The target is a bacterial ribonuclease HI family protein: MHADGASRGNPGEAGGGAVISDSQGRTLKELKVYLGMASNNVAEYRAAILALEKALEMGAKRVNLFLDSELVVRQLRGEYRVREPHLKSLHQKAREVLNRFSQYSILRIPREENRRADQLANEAIDQKIKD

The starting binder is a nanobody: EVQLLESGGGLVQPGGSLRLSCAASGRTSNIYSMAWFRQAPGKERELVSEIFRGESPDYADSVKGRFTISRDNSKNTLYLQMNSLKPEDTAVYYCNAPDRPGGLPVAYWGQGTLVTVSS

This is the structural model for those sequences.
């Protein structure tokens, strides 16, 4: 599965997007959510948590999560310390959800390869703003 | 689809060296990164080293200066040269390569090769 957060400013209007797919790359579920005002990093974390929680609900035991934020990837892998207080709570939540899988891996993806998740995040923002 | 086959694991004394190989076969032209991960019993799978498109190789702090990752594109093979091995390096080592078989990212994993460092 892969996820992305989008923010219109840092902070700004933010959205999360995710695609849950099978091992052959076929789409199982697409997710989008409006996140309110958030920084880019908050949006990335919340999109990741959304995807992980949905995968658990769908009964997944093993996941590969692709993210295009090197910072978030390294923080979730335990390679970087999380220093910002509001990111600490999101990081802790994400780690709690990850521990419920029998196996997980956090993987980097180039931004240009994460286009569908980015589109979903922006659609959530655009749809909310029209309201 | 990409198939990954690791080799080169074994039993070695502390201070010894091993060279791991990961042969990639199938559709390999769109691979944007290759990596070695490892998992010791009762522990999380952790990144050891990664070659990501457009970047210098990256290493976990615990292996910097001792391990060297390299890739032979003509043979589609990823290598991990492991020097100055320690007991804490004991783990199953996995090769990882992402691909996009249906236009969406998929992670391929090898079956793993066991490295045991003990006297």
């Amino acid at each position: 599965m892969h996820a992305d957060g989008a923010s219109r400013g840092n902070p700004g209007e933010a959205g999360g997007g995710a695609v849950i797919s099978d091992s052959q790359g076929r789409t199982l579920k697409e997710l989008k959510v409006y996140l309110g005002m958030a920084s880019n990093n908050v949006a990335e974390y919340r999109a990741a948590i959304l995807a992980l929680e949905k995968a658990l609900e769908m009964g997944a035991k093993r996941v590969n999560l692709f993210l295009d934020s090197e910072l978030v990837v390294r923080q979730l892998r335990g390679e970087y310390r999380v220093r910002e207080p509001h990111l600490k709570s999101l990081h802790q939540k994400a780690r709690e959800v990850l521990n419920r899988f029998s196996q997980y891996s956090i993987l980097r993806i180039p931004r240009e390869e994460n286009r569908r998740a980015d589109q979903l995040a922006n659609e959530a923002i655009d749809q909310k703003i029209k309201d | 689809e990409v198939q990954l086959l690791e080799s080169g694991g074994g039993l070695v004394q502390p201070g010894g060296s091993l060279r791991l190989s990961c042969a990639a076969s199938g559709r390999t032209s769109n691979i944007y990164s290759m990596a070695w991960f490892r998992q010791a019993p009762g522990k999380e799978r952790e990144l050891v080293s990664e070659i990501f498109r457009g970047e210098s190789p990256d290493y976990a702090d615990s292996v910097k200066g001792r391990f060297t990752i390299s890739r032979d594109n003509s043979k589609n093979t990823l290598y991990l040269q492991m020097n100055s091995l320690k007991p804490e390096d004991t783990a199953v080592y996995y090769c990882n390569a992402p691909d996009r078989p249906g236009g969406l990212p998929v992670a391929y994993w090898g079956q793993g090769t066991l490295v045991t460092v003990s006297s």

The site centres on target strands bearing H2, N64, F66, L107 and R108. Around them lie the S23–T27 loop, a patch formed by I109, P110 and E113, and the charged helical residues E70, R74 and R95. The nanobody covers the strands with CDR3 and framework side chains, while CDR1 and CDR2 meet the region around target P110.

Residues are numbered sequentially along each chain, not by an antibody scheme. Structures and outcomes alike are computed rather than measured, with each effect drawn from a comparison of predicted interfaces. Each trial edits the best nanobody so far, called the incumbent.

## Trial 1

R53K with V106Q is predicted to bind far worse. In CDR2, K53 loses the salt bridge that arginine made with target E112, and binder R100 also lets go of target E113. In CDR3, Q106 gains a hydrogen bond to the backbone of target S23, apparently too little compensation.

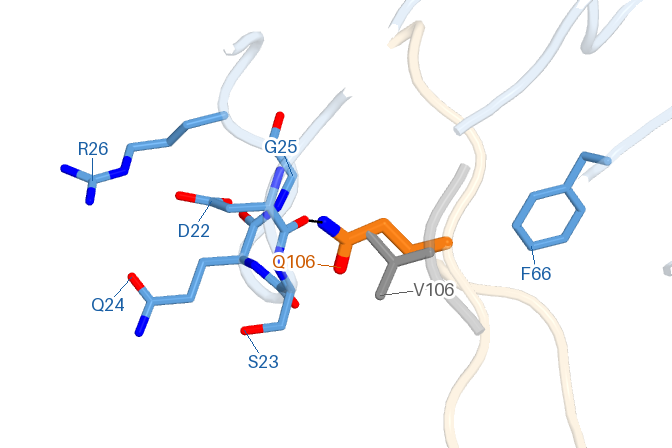
V106Q beside target D22–R26 and F66, with the old side chain gray, the new one orange and target residues blue. Only one of the repeated predictions is pictured each time, with dashes for its possible hydrogen bonds; the text goes by what most predictions agree on, which may be fewer bonds.

## Trial 2

E55P, D58Y and P105A bring a large predicted loss. The model cannot place this variant reliably, so its contacts are unknown. The CDR2 edits remove acids that paired with target R108 and R74, a plausible cost that cannot be separated from the CDR3 edit.

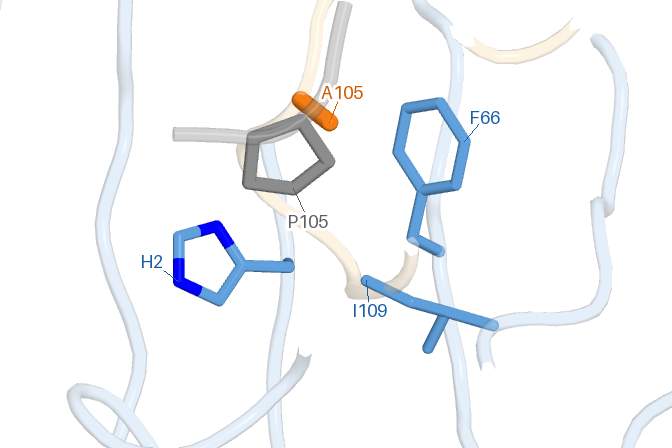
P105A, overlaid on the incumbent's pose, with target H2, F66 and I109.

## Trial 3

P101R, L104R and V106L, all in CDR3, come out behind in the prediction. R101 finds no lasting partner, and L106 shifts the packing from target S23 to G25. R104 trades packing on target H2 and T27 for a hydrogen bond to T27 and a salt bridge with E30, but nearby target R116 may repel it.

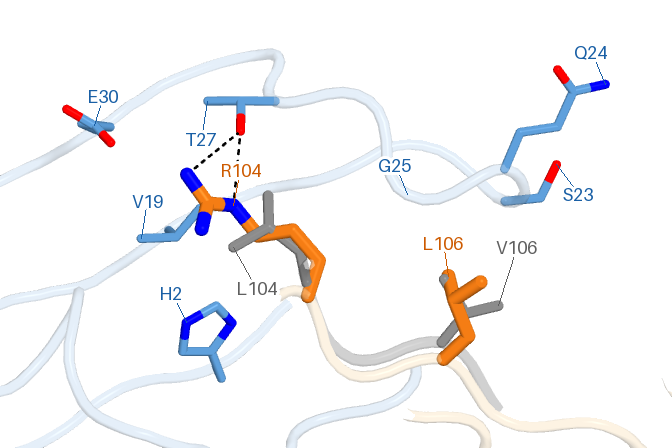
L104R and V106L with target H2, S23, G25, T27 and E30.

## Trial 4

R53Q, D58P and V106R are predicted to impair binding. Q53 and P58 rest against target P110 and R74, and R106 against target Q24. The CDR2 salt bridges to target E112 and R74 are gone, and simple packing seems a poor substitute for paired charges.

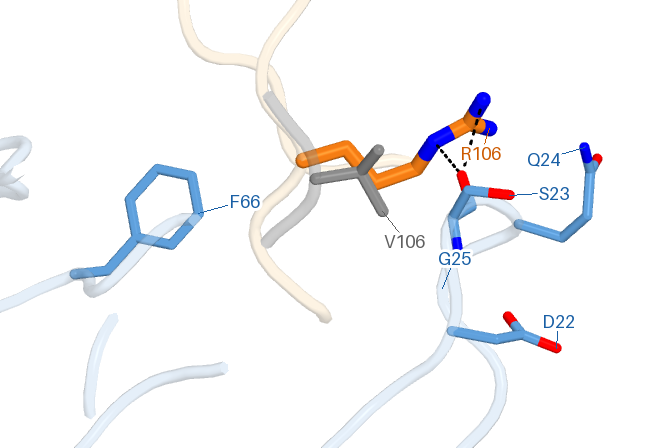
V106R beside target D22–G25 and F66.

## Trial 5

Y32F with D99A is predicted to bind better, and becomes the incumbent. In CDR1, F32 keeps the tyrosine's contacts with target I109, P110 and E113, suggesting that the hydroxyl is dispensable. Position 99 has no stable target contact before or after. Elsewhere in CDR3, L104 gains a backbone hydrogen bond with target G25 while R100 loosens its hold on target E113. The loop may settle differently, but neither edit can be credited alone.

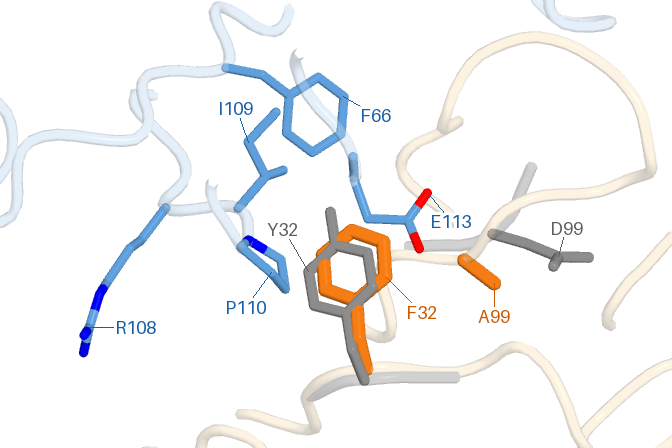
Y32F and D99A with target F66, R108, I109, P110 and E113.

## Trial 6

F52R, L104S and A107P make the nanobody far less likely to bind, by the model. F52 lay against target R108, I109 and P110. Arginine instead brings a like charge to R108, which also loses its salt bridge with binder E55, so repulsion is a likely contributor. S104 gives up target V19, while P107 retains the alanine's partners.

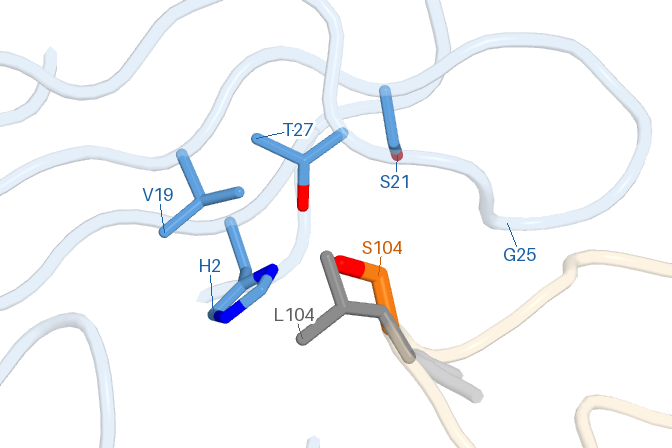
L104S with target H2, V19, S21, G25 and T27.

## Trial 7

F52Q, E55D and P105Y come out far behind in the prediction. No dependable binding geometry emerges. The edits remove a ring and shorten an acid that both met target R108, and add bulk where proline touched target H2. Any of these could be responsible.

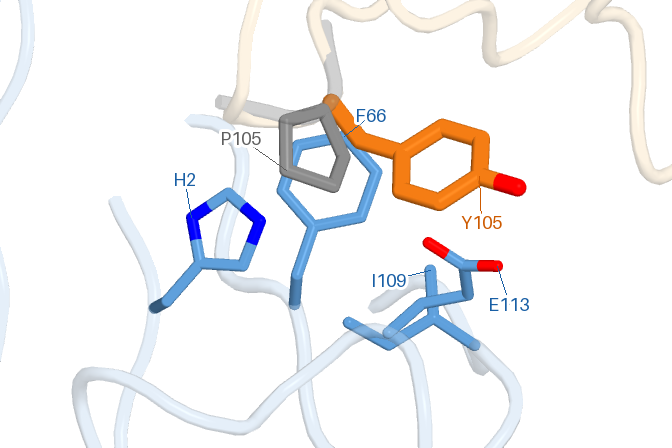
P105Y with target H2, F66, I109 and E113.

## Trial 8

P101R with G102R gives a predicted gain, and both edits are carried forward. The old residues scarcely reached the target. Now both arginines form hydrogen bonds to the backbone of target Q24, R101 also bonds to its side chain, and R102 lies along target G25 and R26. Long hydrogen-bond donors appear to suit this loop despite the positive charge of R26.

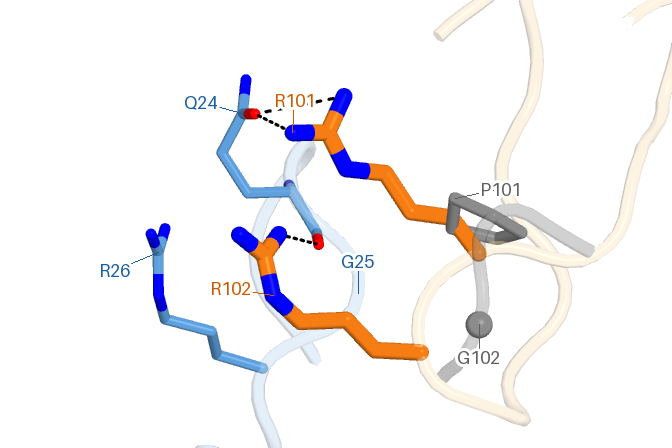
P101R and G102R beside target Q24, G25 and R26.

## Trial 9

F32V, E55L and L104N are predicted to impair binding severely. The variant's placement is too uncertain to read contacts from. It lacks the ring that covered target I109 and P110, the acid that paired with target R108 and the leucine that met target V19, all plausible costs.

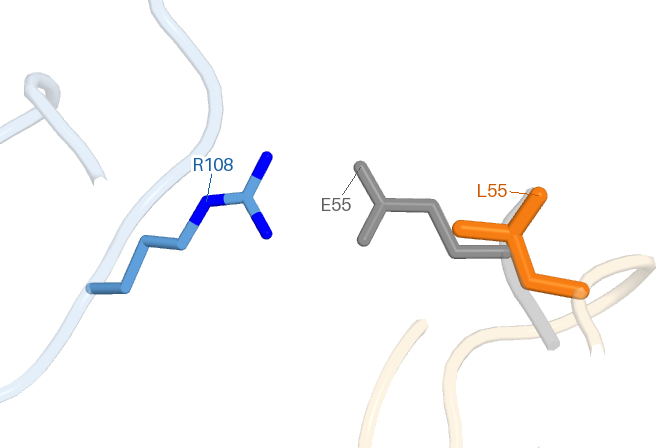
E55L, overlaid on the incumbent's pose, with target R108.

## Trial 10

F32Y, F52Q and A107Y produce a large predicted loss, again without a reliable pose. Tyrosine at 32 was tolerated in the starting design, so suspicion falls on the other edits. Q52 removes the ring beside target R108, and Y107 may be too large for the alanine's place against target N64 and F66.

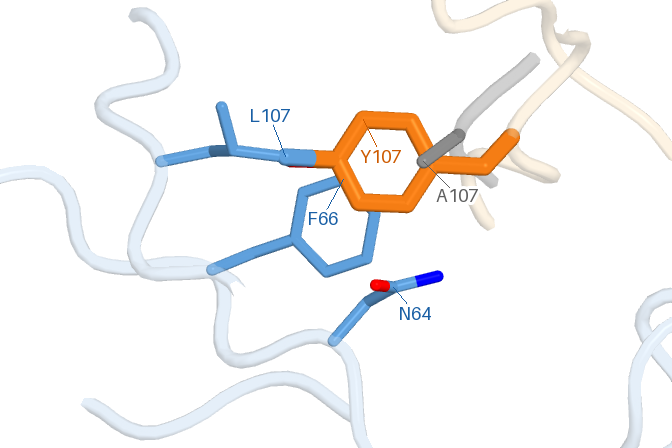
A107Y with target N64, F66 and L107.

## Trial 11

F52M with D58W is predicted to bind worse. M52 still touches target R108 and P110 but no longer I109. W58 spreads over target R74 and E79 but cannot form the aspartate's salt bridge with R74. As in trial 4, charge may matter more here than packing.

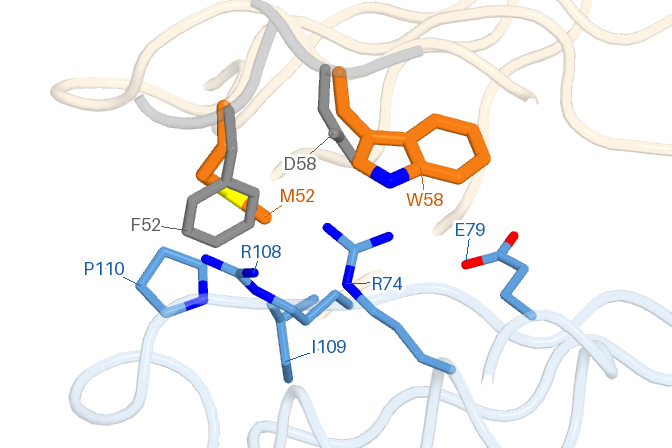
F52M and D58W with target R74, E79 and R108–P110.

## Trial 12

With R100L, P105I and A107S, the nanobody is much less likely to bind, by the model, and its position on the target is unresolved. Leucine cannot keep the salt bridge to target E113, and the other edits alter compact residues seated against target F66, where a branched or polar group may fit poorly.

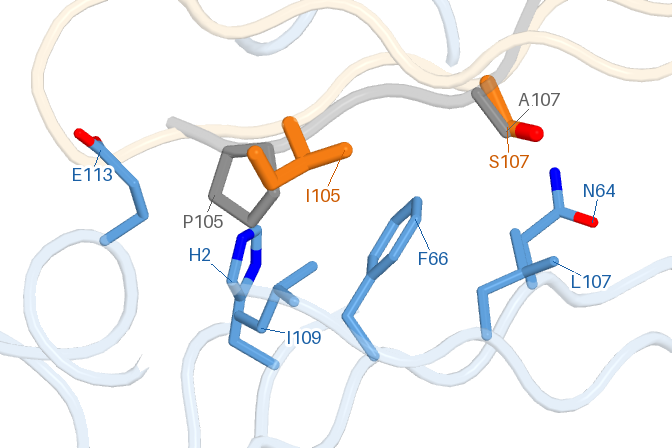
P105I and A107S with target H2, N64, F66, L107 and I109.

## Trial 13

R100H with R102L comes out behind in the prediction. H100 holds target E113 through a hydrogen bond and packing in place of a salt bridge. L102 falls away from target Q24, G25 and R26, consistent with that loop preferring a long polar partner.

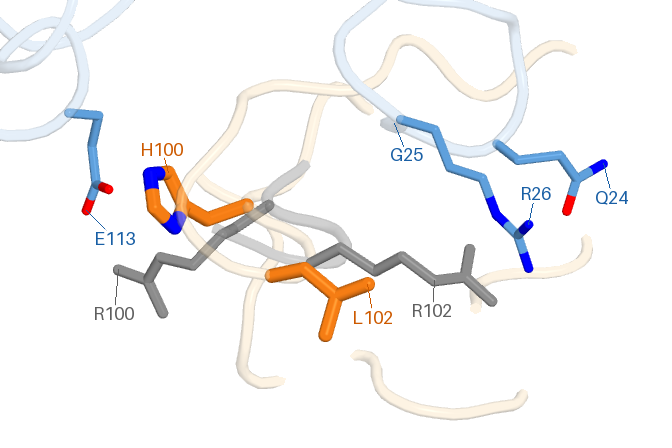
R100H and R102L with target Q24–R26 and E113.

## Trial 14

F52R with V106Y gives a predicted loss. R52 sits near the like charges of target R74 and R108. Y106 packs along the target loop and bonds to its backbone at S23, but binder R101 and R102 lose hydrogen bonds to target Q24. These CDR3 side chains may be competing for the same loop.

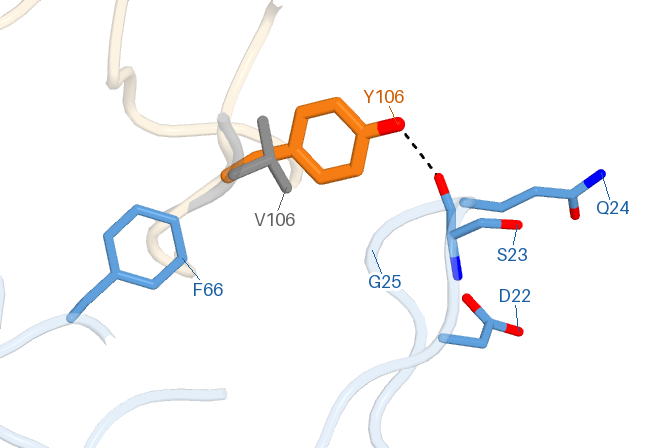
V106Y beside target D22–G25 and F66.

## Trial 15

L104E and V106K are predicted to impair binding. E104 exchanges packing on target V19 and G25 for a hydrogen bond to target H2, while K106, like the valine, only grazes the surface. The lost nonpolar contact may be the main cost.

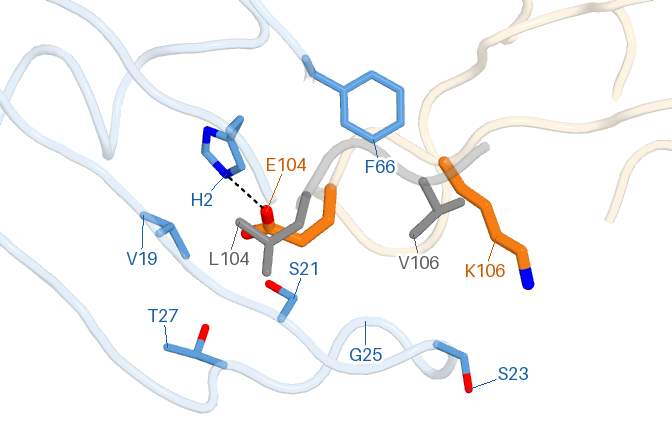
L104E and V106K with target H2, V19, S23, G25 and F66.

## Trial 16

L104I with A107S is predicted to bind worse. I104 touches target H2 and G25 but misses V19, and S107 keeps target F66 but loses N64. Both edits are conservative, which suggests that exact shape matters against these strands.

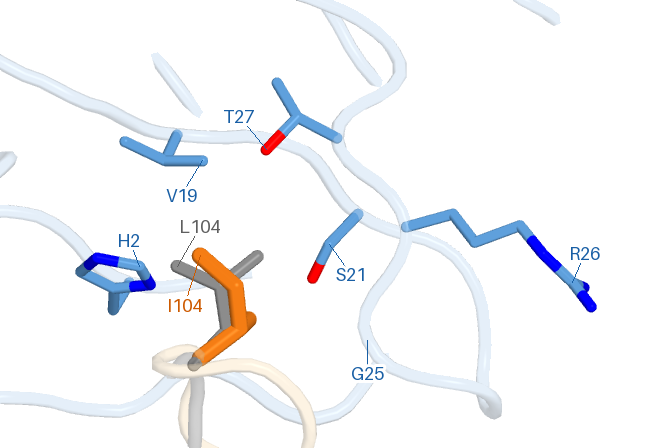
L104I with target H2, V19, S21 and G25–T27.

## Trial 17

F32N and L104Y leave the nanobody less likely to bind, by the model. Y104 finds packing on target H2, V19 and R116, but N32 abandons target I109 and P110 and only brushes E113. Uncovering that nonpolar patch is a likely cause, although binder W109 also loses its hydrogen bond to target N64.

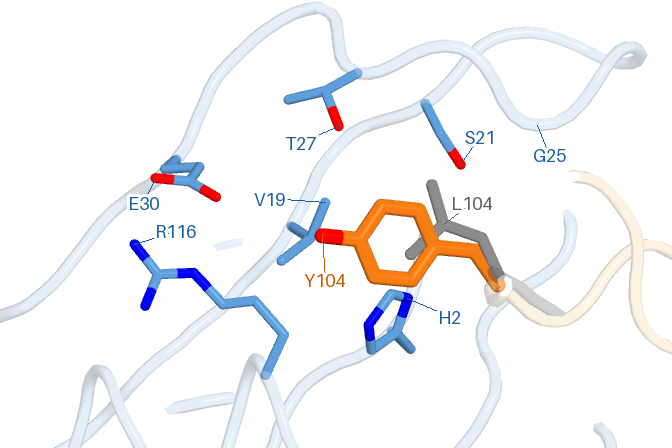
L104Y with target H2, V19, G25 and R116.

## Trial 18

F52H, P98I and P105A come out ahead in the prediction and are kept. Where P98 only skimmed the strands, I98 packs against target F66, L107 and I109. A105 preserves the proline's packing and adds a hydrogen bond from its backbone to target H2. H52 retains only target R108. Fuller coverage of the hydrophobic centre plausibly outweighs that reduced contact, though the edits are not tested separately.

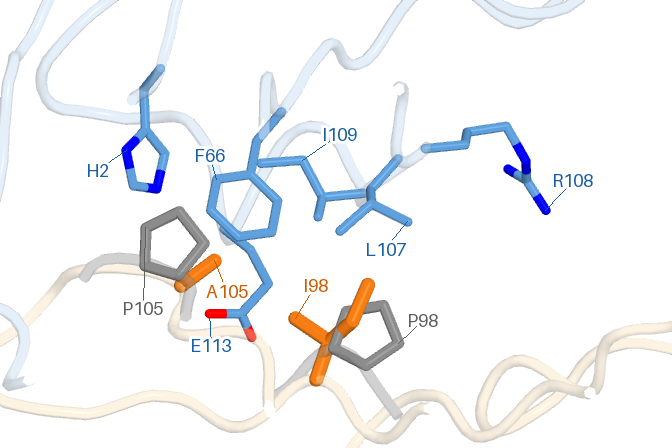
P98I and P105A with target H2, F66, L107 and I109.

## The resulting design

The best design overall is: EVQLLESGGGLVQPGGSLRLSCAASGRTSNIFSMAWFRQAPGKERELVSEIHRGESPDYADSVKGRFTISRDNSKNTLYLQMNSLKPEDTAVYYCNAIARRRGLAVAYWGQGTLVTVSS

It carries Y32F, F52H, P98I, D99A, P101R, G102R and P105A. It is predicted to bind far better than the start, with a confidently modelled interface. P101R and P105A each also appear in a losing trial, a reminder that a combined result does not judge every edit within it.

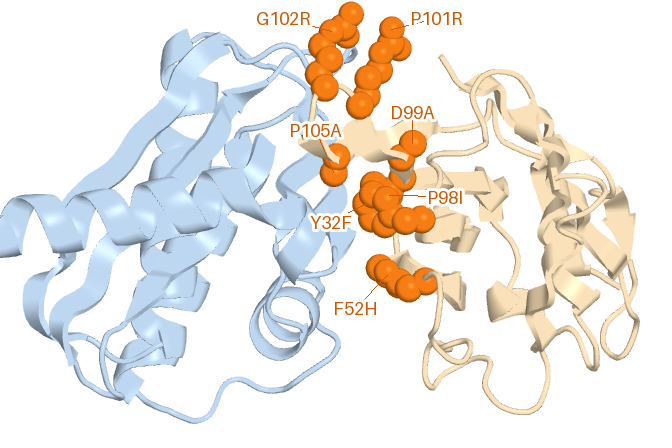
The final complex, with the target pale blue, the binder pale orange and side chains that differ from the start as orange spheres.

## What the target asks of a binder

The predictions favor nonpolar cover over target F66, L107, I109 and P110. The binder supplies it with an aromatic ring at 32, isoleucine at 98, compact residues at 105 and 107, and framework F37 and W109. Leucine at 104, against target V19 and H2, is not bettered in any combination tried.

Around this centre, they favor binder acids at 44, 55 and 58, facing target R95, R108 and R74 respectively. Binder position 52 does best with a ring, phenylalanine or histidine, against target R108, and arginines at 101 and 102 offer hydrogen bonds to target Q24.

With the caution that every edit is tested in company, the predictions argue against arginine at binder position 52, replacing the acids at 55 and 58, removing the ring at 32, and adding bulk at 105 or 107. New contacts from 104 or 106 are not expected to help when they come at the expense of established salt bridges, hydrogen bonds or nonpolar packing.